Designing a minibinder against a bacterial protein

The target was a bacterial protein described as containing a large polyvalent protein associated domain, and the sequence used may represent just one domain of it.

Target sequence: MAYVSKERKAAVVPNIKKVLKKYGVKGTVKVEHHATLCVTLRKIPVGLFPENQTREESHRDVNVYHIDTHYQDRARDFLSELLDAMKGEEWYDRSDAQYDHFDTAWYNSIRIGEWNKAPELV

The binding site spread across several strands and their neighbouring loops. Facing it was a minibinder of 65 residues, which made contact through two helices.

Starting design: PSKEELVRLVEEFFDKYYEEFMKLLNKYLKENAKKYSKEEIAEIRQQGRVANRGESDAIKREILQ

Predicted starting complex, target first:
């Protein structure tokens, strides 16, 4: 069963913060439903993402399985590095749906701004 | 009810809906496991999580309009 302990969150936060700093991004790290590590991008440098990916009306939940096709250039590089930091060395998925076995270490979620507030462009 | 109370009710509804939806999705994936690779199954499950959050967010934004 997917689960993010306080210790597991603490183990990945330093590298998450390093990636955010490298790209000039400010964000928060939270655990949702005990099972999802969620990074919310609050302040994003102008030009890191195309404008149509940061506006209030835009779809701003990142599909972490499609970063390479949904994002380009530095945004793609940033999100890929961020996801790697979120996984760290302990993330795994040993699920086997054939046997109704879903053994994912935890789920990862990246949001561009809050649900009710687009990110600040700095 | 206030707009804030309605938003909270929507969040609660989608928290419960998420659990039931994921149960049904996992049952579907168990019954159809041979059609998909393990990576495709992980992607399908992630798409379900993202879509669920997206619907909740859209309804909450409509309430605040």

The target's strands presented the aromatic Tyr107 and a polar group made up of Glu32, Ser109 and Arg111, while its loops supplied the rings of His33, Tyr65, Phe102 and Trp115. Each variant was made from the best design so far, the incumbent, and compared with it. All structures and binding effects described here, however believable, were computed rather than measured.

1. The first replacement was R49M, and the variant was expected to be a weaker binder than the starting design. Arg49, on the binder's second helix, had rested against the target's Tyr107. Methionine kept a long, flexible side chain but gave up the charge, and the model could no longer place the binder reliably. Arginine can interact favorably with an aromatic ring, which may have mattered in this setting, but there were no dependable new contacts to check that against. The starting design remained the incumbent.

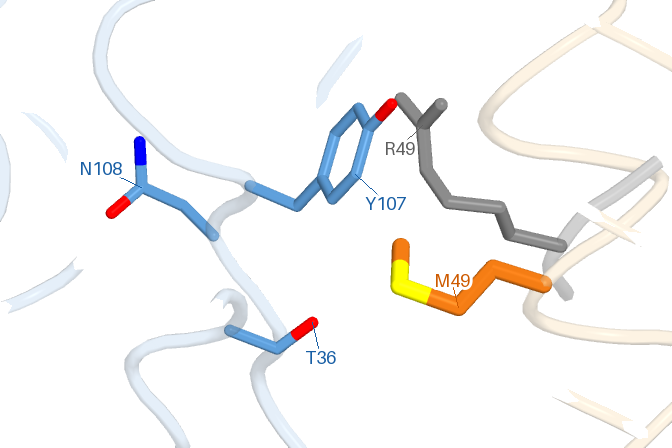
R49M is shown beside target Thr36, Tyr107 and Asn108, with the old side chain in gray, the new one in orange and the target's residues in blue. Throughout, dashed lines are the polar contacts of just the one model drawn; the text counts only contacts that most of the models share.

2. Q46H made the design more likely to bind, by the model. On the second helix, Gln46 had touched the target's Val64 and Tyr65 and formed a hydrogen bond to the backbone of Asn108. His46 kept only the contact with Tyr65. Elsewhere, binder Glu43 gained a hydrogen bond to target Asn63 and binder Arg45 settled against Tyr107, while binder Val7 left Trp115. A ring beside Tyr65, together with these neighbouring adjustments, apparently outweighed the losses. This variant became the incumbent.

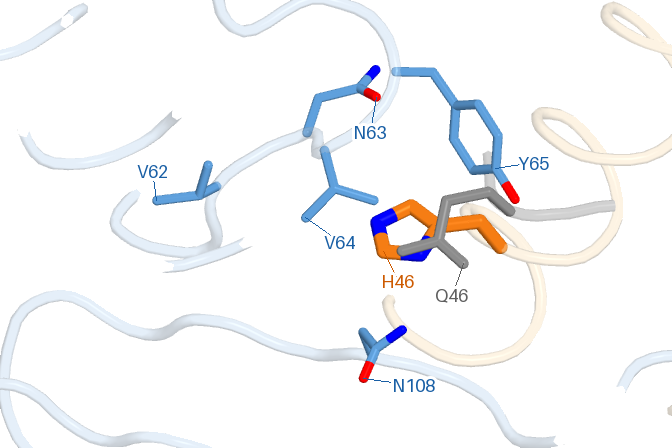
Q46H is shown with target Asn63, Val64, Tyr65 and Asn108.

3. With R61Q, predicted binding was essentially unchanged. Arg61, near the end of the binder's second helix, had lain against the target's Trp115 and hydrogen bonded to its backbone. Glutamine did both and added a hydrogen bond to target Ser58. The positive charge therefore seemed dispensable, and the extra bond brought no evident benefit. The replacement was not kept.

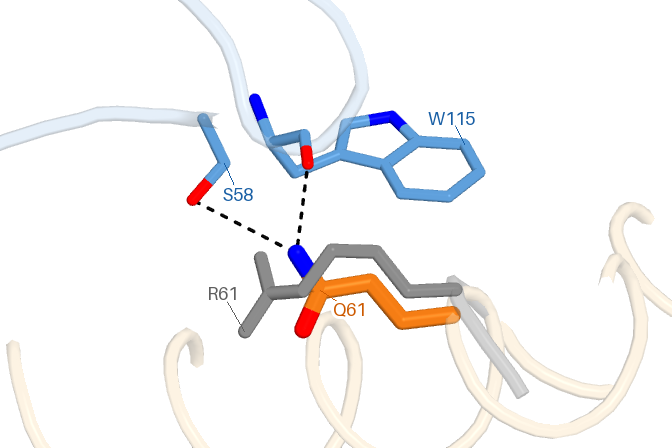
R61Q is shown with target Ser58 and Trp115.

4. The combination of N26F, R45S, D57S and K60I was expected to be a much weaker binder. In the incumbent, Asn26 and Arg45 had both touched the target's Phe102, and Arg45 had also leaned on and hydrogen bonded to Tyr107. Binder Asp57 had formed a salt bridge with target Arg111 and, like binder Lys60, had contacted Trp115. No trustworthy arrangement emerged for the variant. The serines plausibly sacrificed the reach of Arg45 and the charge of Asp57, but the four effects could not be separated, and none of the replacements was retained.

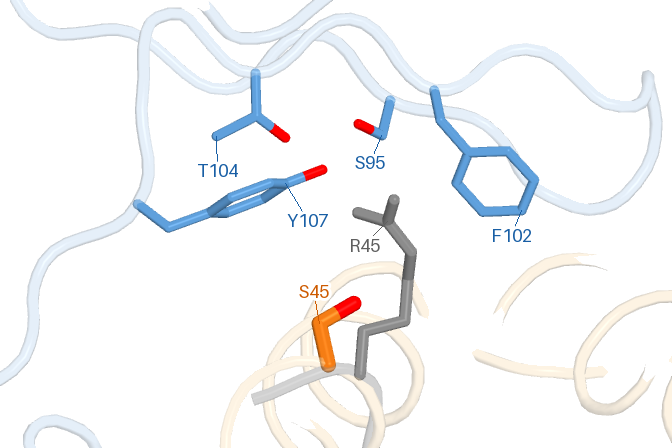
R45S is shown with target Ser95, Phe102, Thr104 and Tyr107, with the variant overlaid on the incumbent's pose.

5. K60W left the design less likely to bind, by the model. Lys60 of the second helix had lain along the target's Trp115, and with tryptophan in its place the binder's position became uncertain. Two aromatic rings can pack well together, but only with enough room and a suitable angle. The rigid indole may have fitted poorly where a flexible lysine could adapt. The incumbent stood.

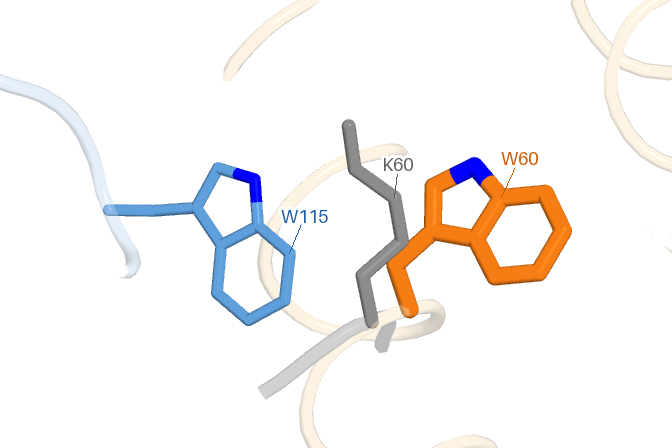
K60W is shown beside target Trp115.

6. Next came K38E, which was expected to give a far weaker binder. Lys38, at the beginning of the second helix, had formed a salt bridge with Asp96 in a target loop. The variant had no reliably modelled complex. The likely explanation was that reversing the charge turned an attraction into a repulsion, and since this replacement came alone, it pointed to position 38 as a sensitive one. Lysine stayed.

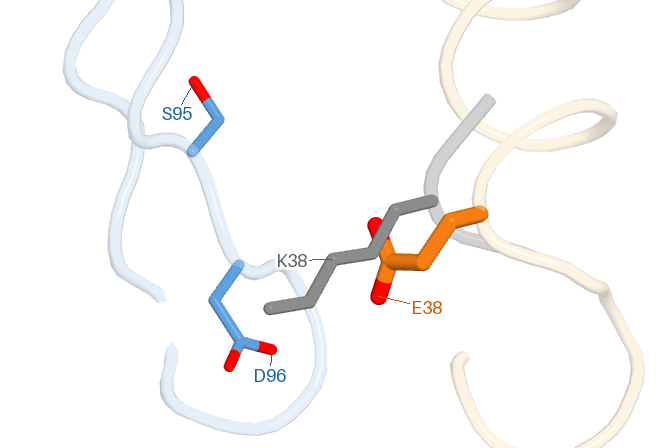
K38E is shown with target Ser95 and Asp96.

7. The N26A variant was less likely to bind, by the model. Asn26 on the binder's first helix had touched the target's Phe102, and alanine still did, so the contacts did not explain the decline. The smaller side chain may simply have covered less of the ring. Asparagine was retained.

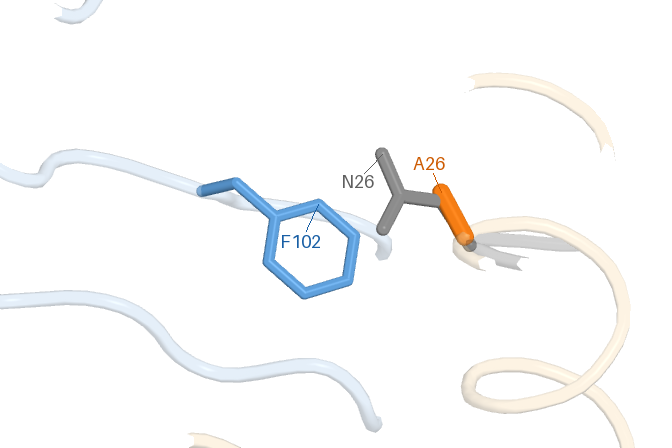
N26A is shown beside target Phe102.

8. R53I produced what was expected to be a weaker binder. From the second helix, Arg53 had made salt bridges with the target's Glu32 and Asp61 and a hydrogen bond to Ser109, while lying against Arg111 despite their shared charge. Isoleucine merely touched Glu32 and Thr36. Binder Asp57 now sat near the similarly charged Glu32, and both it and binder Lys60 lost contact with Trp115, although binder Ala58 gained it. Binder Arg45 also lost its packing against Tyr107. Relieving one repulsion apparently did not pay for dismantling a polar network, and Arg53 stayed.

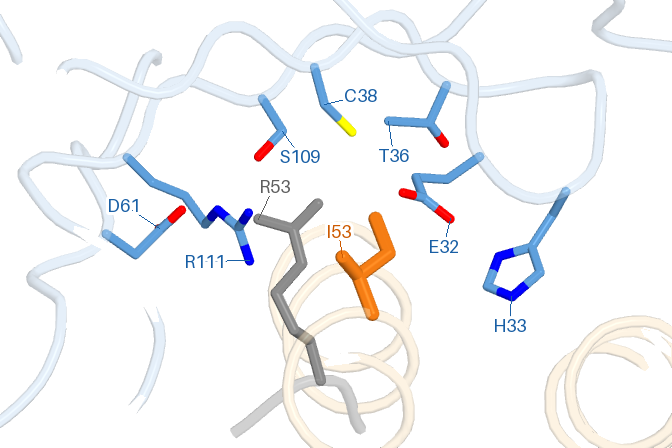
R53I is shown with target Glu32, Thr36, Asp61, Ser109 and Arg111.

9. Together, Y18L, N26K, E43V and D57N made the design much less likely to bind, by the model. Binder Tyr18 had touched target His33, and binder Asn26 had touched Phe102. The binder's Glu43 had hydrogen bonded to Asn63 and His66 while resting on Tyr65 and His66, and its Asp57 had paired with Arg111. The variant could not be positioned with confidence. Valine has no side chain hydrogen bonds to offer and asparagine cannot form a salt bridge, so either loss could have contributed. The set was discarded.

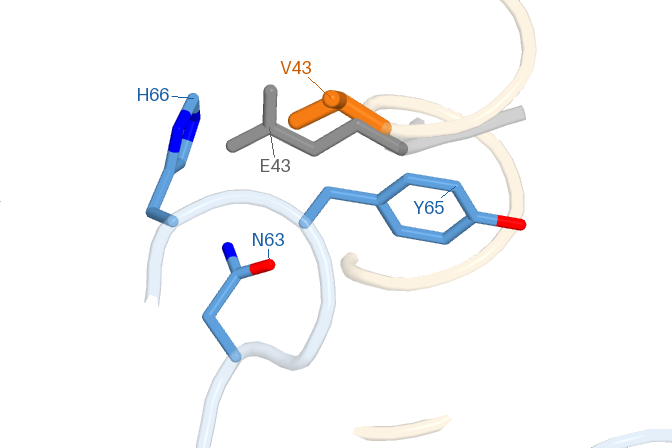
E43V is shown with target Asn63, Tyr65 and His66.

10. After Y18M, the design was about as likely to bind as before, by the model. Tyr18 on the first helix had contacted the target's His33, whereas methionine found no consistent partner. Binder Arg45 meanwhile gained a hydrogen bond to target Thr104 and lost its packing against Tyr107. Either the tyrosine's contact was worth little or these changes balanced out. The incumbent kept Tyr18.

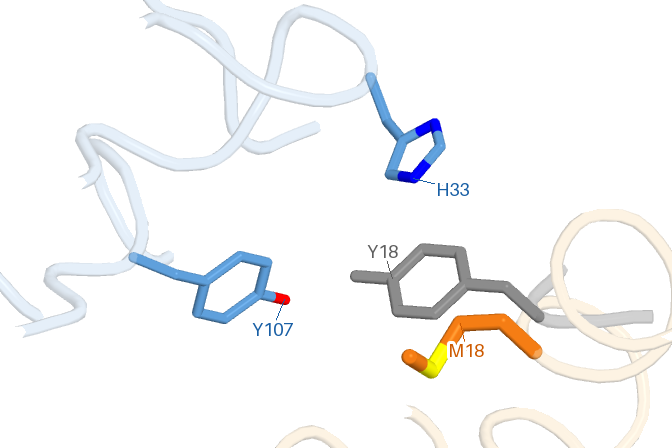
Y18M is shown with target His33 and Tyr107.

11. A variant carrying D15P, Y18F, R49M and K60R was expected to be a stronger binder. On the first helix, Pro15 rested against the target's His33, to which aspartate had hydrogen bonded, and Phe18 met target Tyr107 where tyrosine had met His33. On the second, Met49 kept the contact with Tyr107 and added target Thr36, while Arg60 had no regular partner in place of lysine's contact with Trp115. Binder Leu29 also reached Phe102, and binder Arg45 traded its packing on Tyr107 for hydrogen bonds to Ser95 and Thr104.

A more hydrophobic surface around Tyr107 was a reasonable explanation, though no single replacement could take the credit. R49M alone had been unfavorable in the starting design, so either its effect depended on its neighbours or the other changes outweighed it. All four joined His46 in the new incumbent.

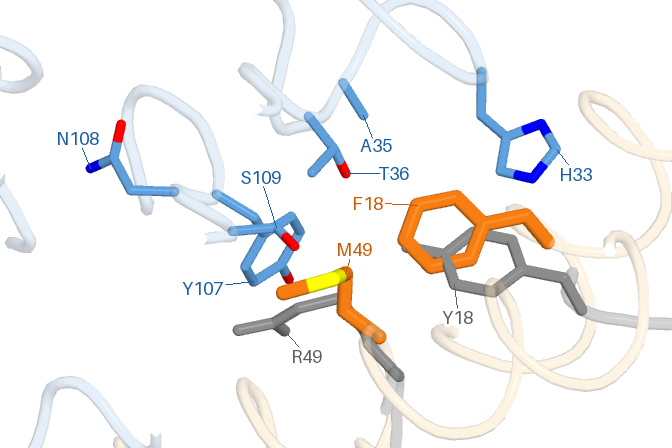
R49M and Y18F are shown with target His33, Ala35, Thr36, Tyr107 and Ser109.

12. F14H yielded a design less likely to bind, by the model. Phe14 on the first helix had made no persistent contact with the target. Histidine both touched and hydrogen bonded to target His33, and binder Ala58 gained contact with Trp115. These added contacts did not account for the result. A polar ring may have been costly to remove from water, or may have suited the binder's own packing less well. It was not carried forward.

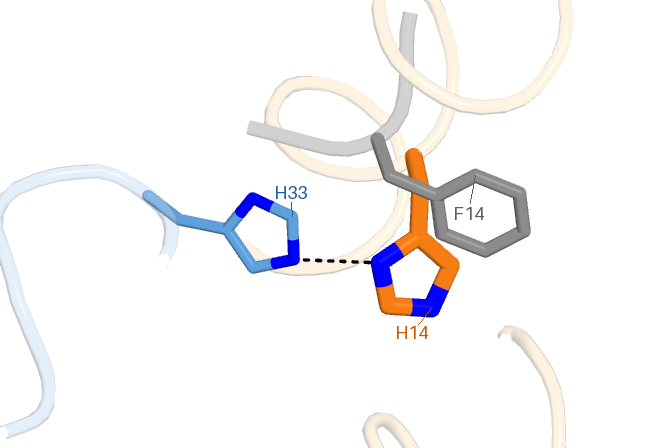
F14H is shown beside target His33.

13. At the same position, F14L was expected to make a much stronger binder. Where phenylalanine had lacked a steady partner, leucine only grazed the target's His33, hardly enough to explain so large a change. The gains appeared elsewhere, as binder Met22 met Tyr107 and binder Ser56 formed a hydrogen bond to His33. Perhaps a smaller side chain that was still hydrophobic, unlike histidine, let both helices settle more favorably onto the target. This variant took over as the incumbent.

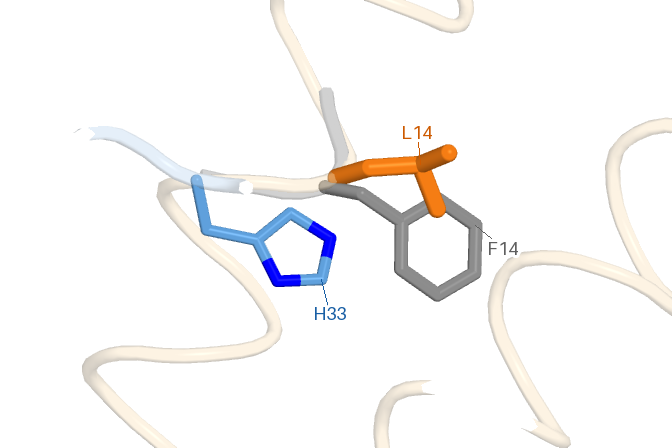
F14L is shown beside target His33.

14. With E19A, E43R, R53E and R61N, the design became far less likely to bind, by the model. Binder Glu19 had touched target Met1, binder Arg61 had touched Trp115, and binder Glu43 had hydrogen bonded to Asn63 and His66. In this incumbent, Arg53 lay against the target's Cys38 and Arg111 and hydrogen bonded to Ser109. Since the target's Lys30 and Arg111 were both close and positive, glutamate might have seemed a good match, yet no convincing complex emerged. Either charge reversal could have disturbed the hydrogen bonding, but neither was tested alone. The incumbent was unchanged.

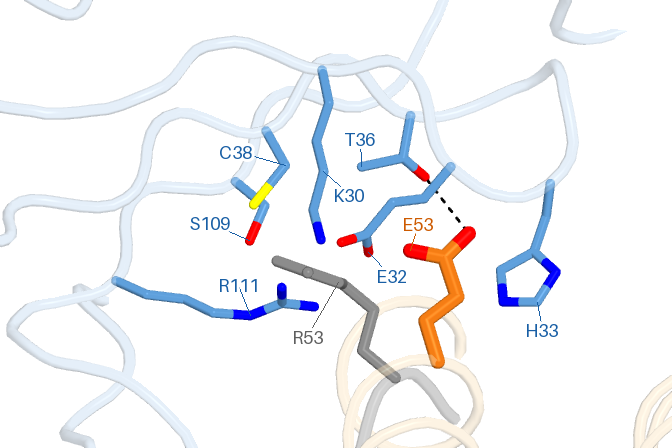
R53E is shown with target Lys30, Glu32, Cys38, Ser109 and Arg111.

15. L14F, A42L, E43Y and R53Y gave a variant expected to be a much weaker binder. Leu14 had brushed the target's His33, binder Ala42 and Glu43 had sat against Tyr65, and binder Arg53 had reached Ser109. The variant's placement was too uncertain to reveal new contacts. It undid the favorable leucine replacement, put bulkier side chains beside Tyr65 and removed the arginine, any of which might have hurt. None was adopted.

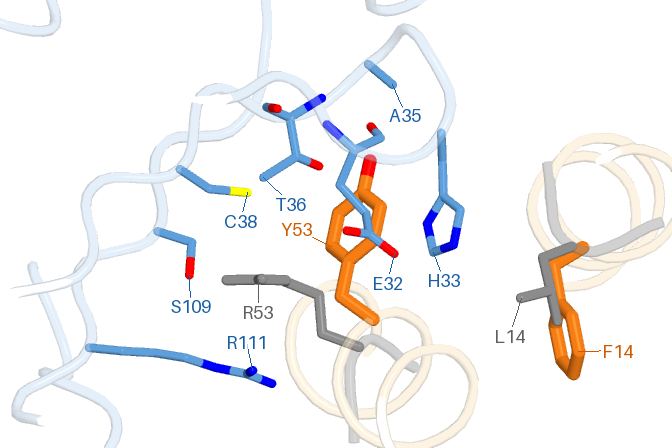
R53Y and L14F are shown with target Glu32, His33, Cys38, Ser109 and Arg111, with the variant overlaid on the incumbent's pose.

16. The variant with L14D, K30I, K34R and Q47F was much less likely to bind, by the model. The binder's Lys30 had formed a salt bridge with target Asp100, whereas its Leu14, Lys34 and Gln47 had only skimmed the target's His33, Gln98 and Asn63, respectively. The model found no dependable fit afterwards. Losing the salt bridge and putting a charge at the hydrophobic position 14 were both plausible causes. The incumbent remained.

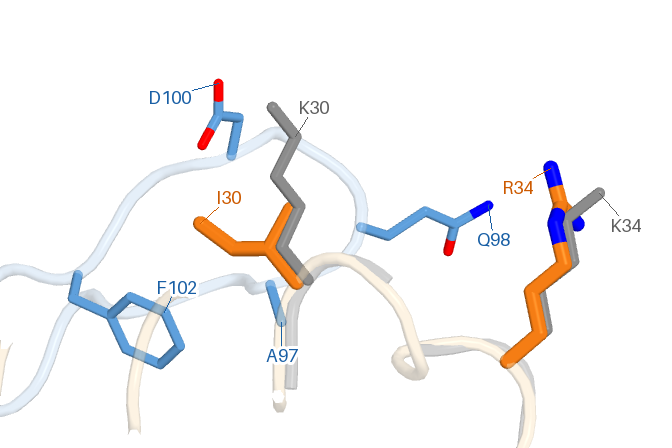
K30I and K34R are shown with target Ala97, Gln98, Asp100 and Phe102.

17. Combining E43H, Q47Y, R53K and S56I was expected to produce a far weaker binder. Binder Gln47 had been marginal, but Glu43, Arg53 and Ser56 had all supplied hydrogen bonds, the first to target Asn63 and His66, the second to Ser109 and the third to His33. How the variant would sit was unresolved. Isoleucine could not replace serine's hydroxyl, and lysine kept arginine's charge without its broad hydrogen bonding group, so several losses may have accumulated. The variant was set aside.

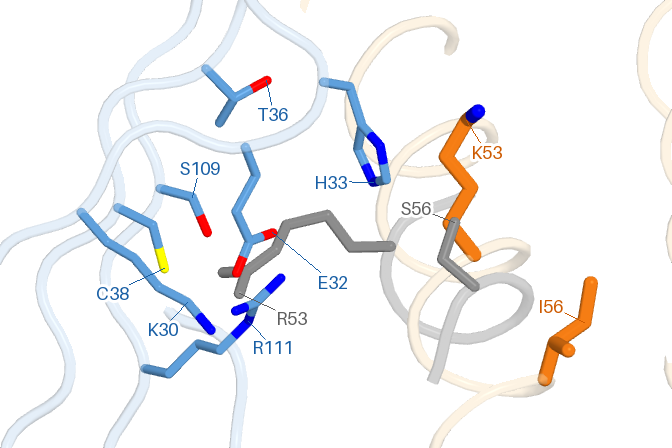
R53K and S56I are shown with target Glu32, His33, Cys38, Ser109 and Arg111.

18. E43Q, H46I, R53S and D57M left the design far less likely to bind, by the model. All four lay on the second helix, where Glu43 and His46 had engaged the target loop around Tyr65, Arg53 had bonded to target Ser109, and Asp57 had paired with target Arg111 beside Trp115. No reliable binding geometry was found. Altering both patches at once probably removed too much support, although the share of each replacement was unknown. The incumbent held.

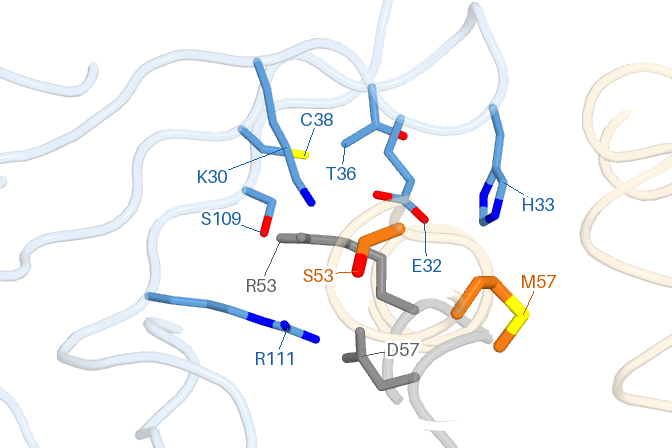
R53S and D57M are shown with target Lys30, Glu32, Cys38, Ser109 and Arg111, with the variant overlaid on the incumbent's pose.

The best design overall was variant 13, which carried F14L, D15P, Y18F, Q46H, R49M and K60R. It was expected to be a much stronger binder than the starting design, and its interface was modelled with confidence.

Final design: PSKEELVRLVEEFLPKYFEEFMKLLNKYLKENAKKYSKEEIAEIRHQGMVANRGESDAIRREILQ

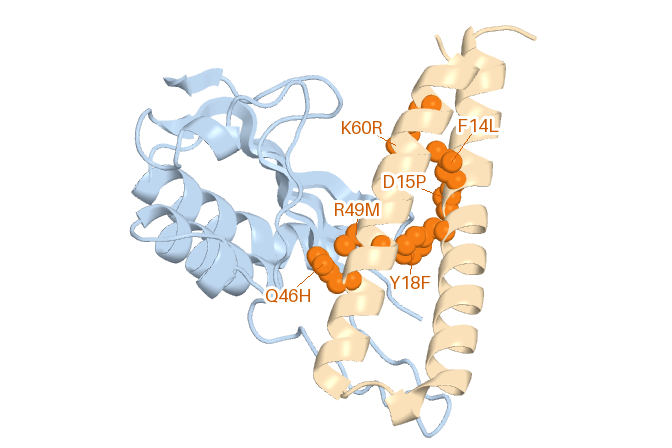
The whole final complex is shown with the target in pale blue, the binder in pale orange and the side chains that differ from the start as orange spheres.

So what did this target want from a binder? The predictions favored hydrophobic cover around its Tyr107 and His33, supplied by binder Pro15, Phe18, Met22 and Met49, although their individual contributions were not established. The clearest single gains came from histidine at binder position 46, against target Tyr65, and especially from leucine at position 14, which seemed to act indirectly.

Around that patch, the predictions favored matched polar partners. The binder's Lys38 paired with target Asp96 and its Arg53 reached target Ser109, and single replacements supported keeping both, as well as binder Asn26 beside Phe102. The best design also retained Lys30 for target Asp100, Glu43 for target Asn63 and His66, Arg45 for target Ser95, Thr104 and Tyr107, Ser56 for target His33, and Asp57 for target Arg111, though these were changed only in groups.

The predictions argued against reversing the charge at binder position 38, and against isoleucine at 53, alanine at 26, tryptophan at 60 and either of the rings tried at 14. They also discouraged replacing several of those polar partners at once, and showed that an extra hydrogen bond was not enough to ensure better predicted binding.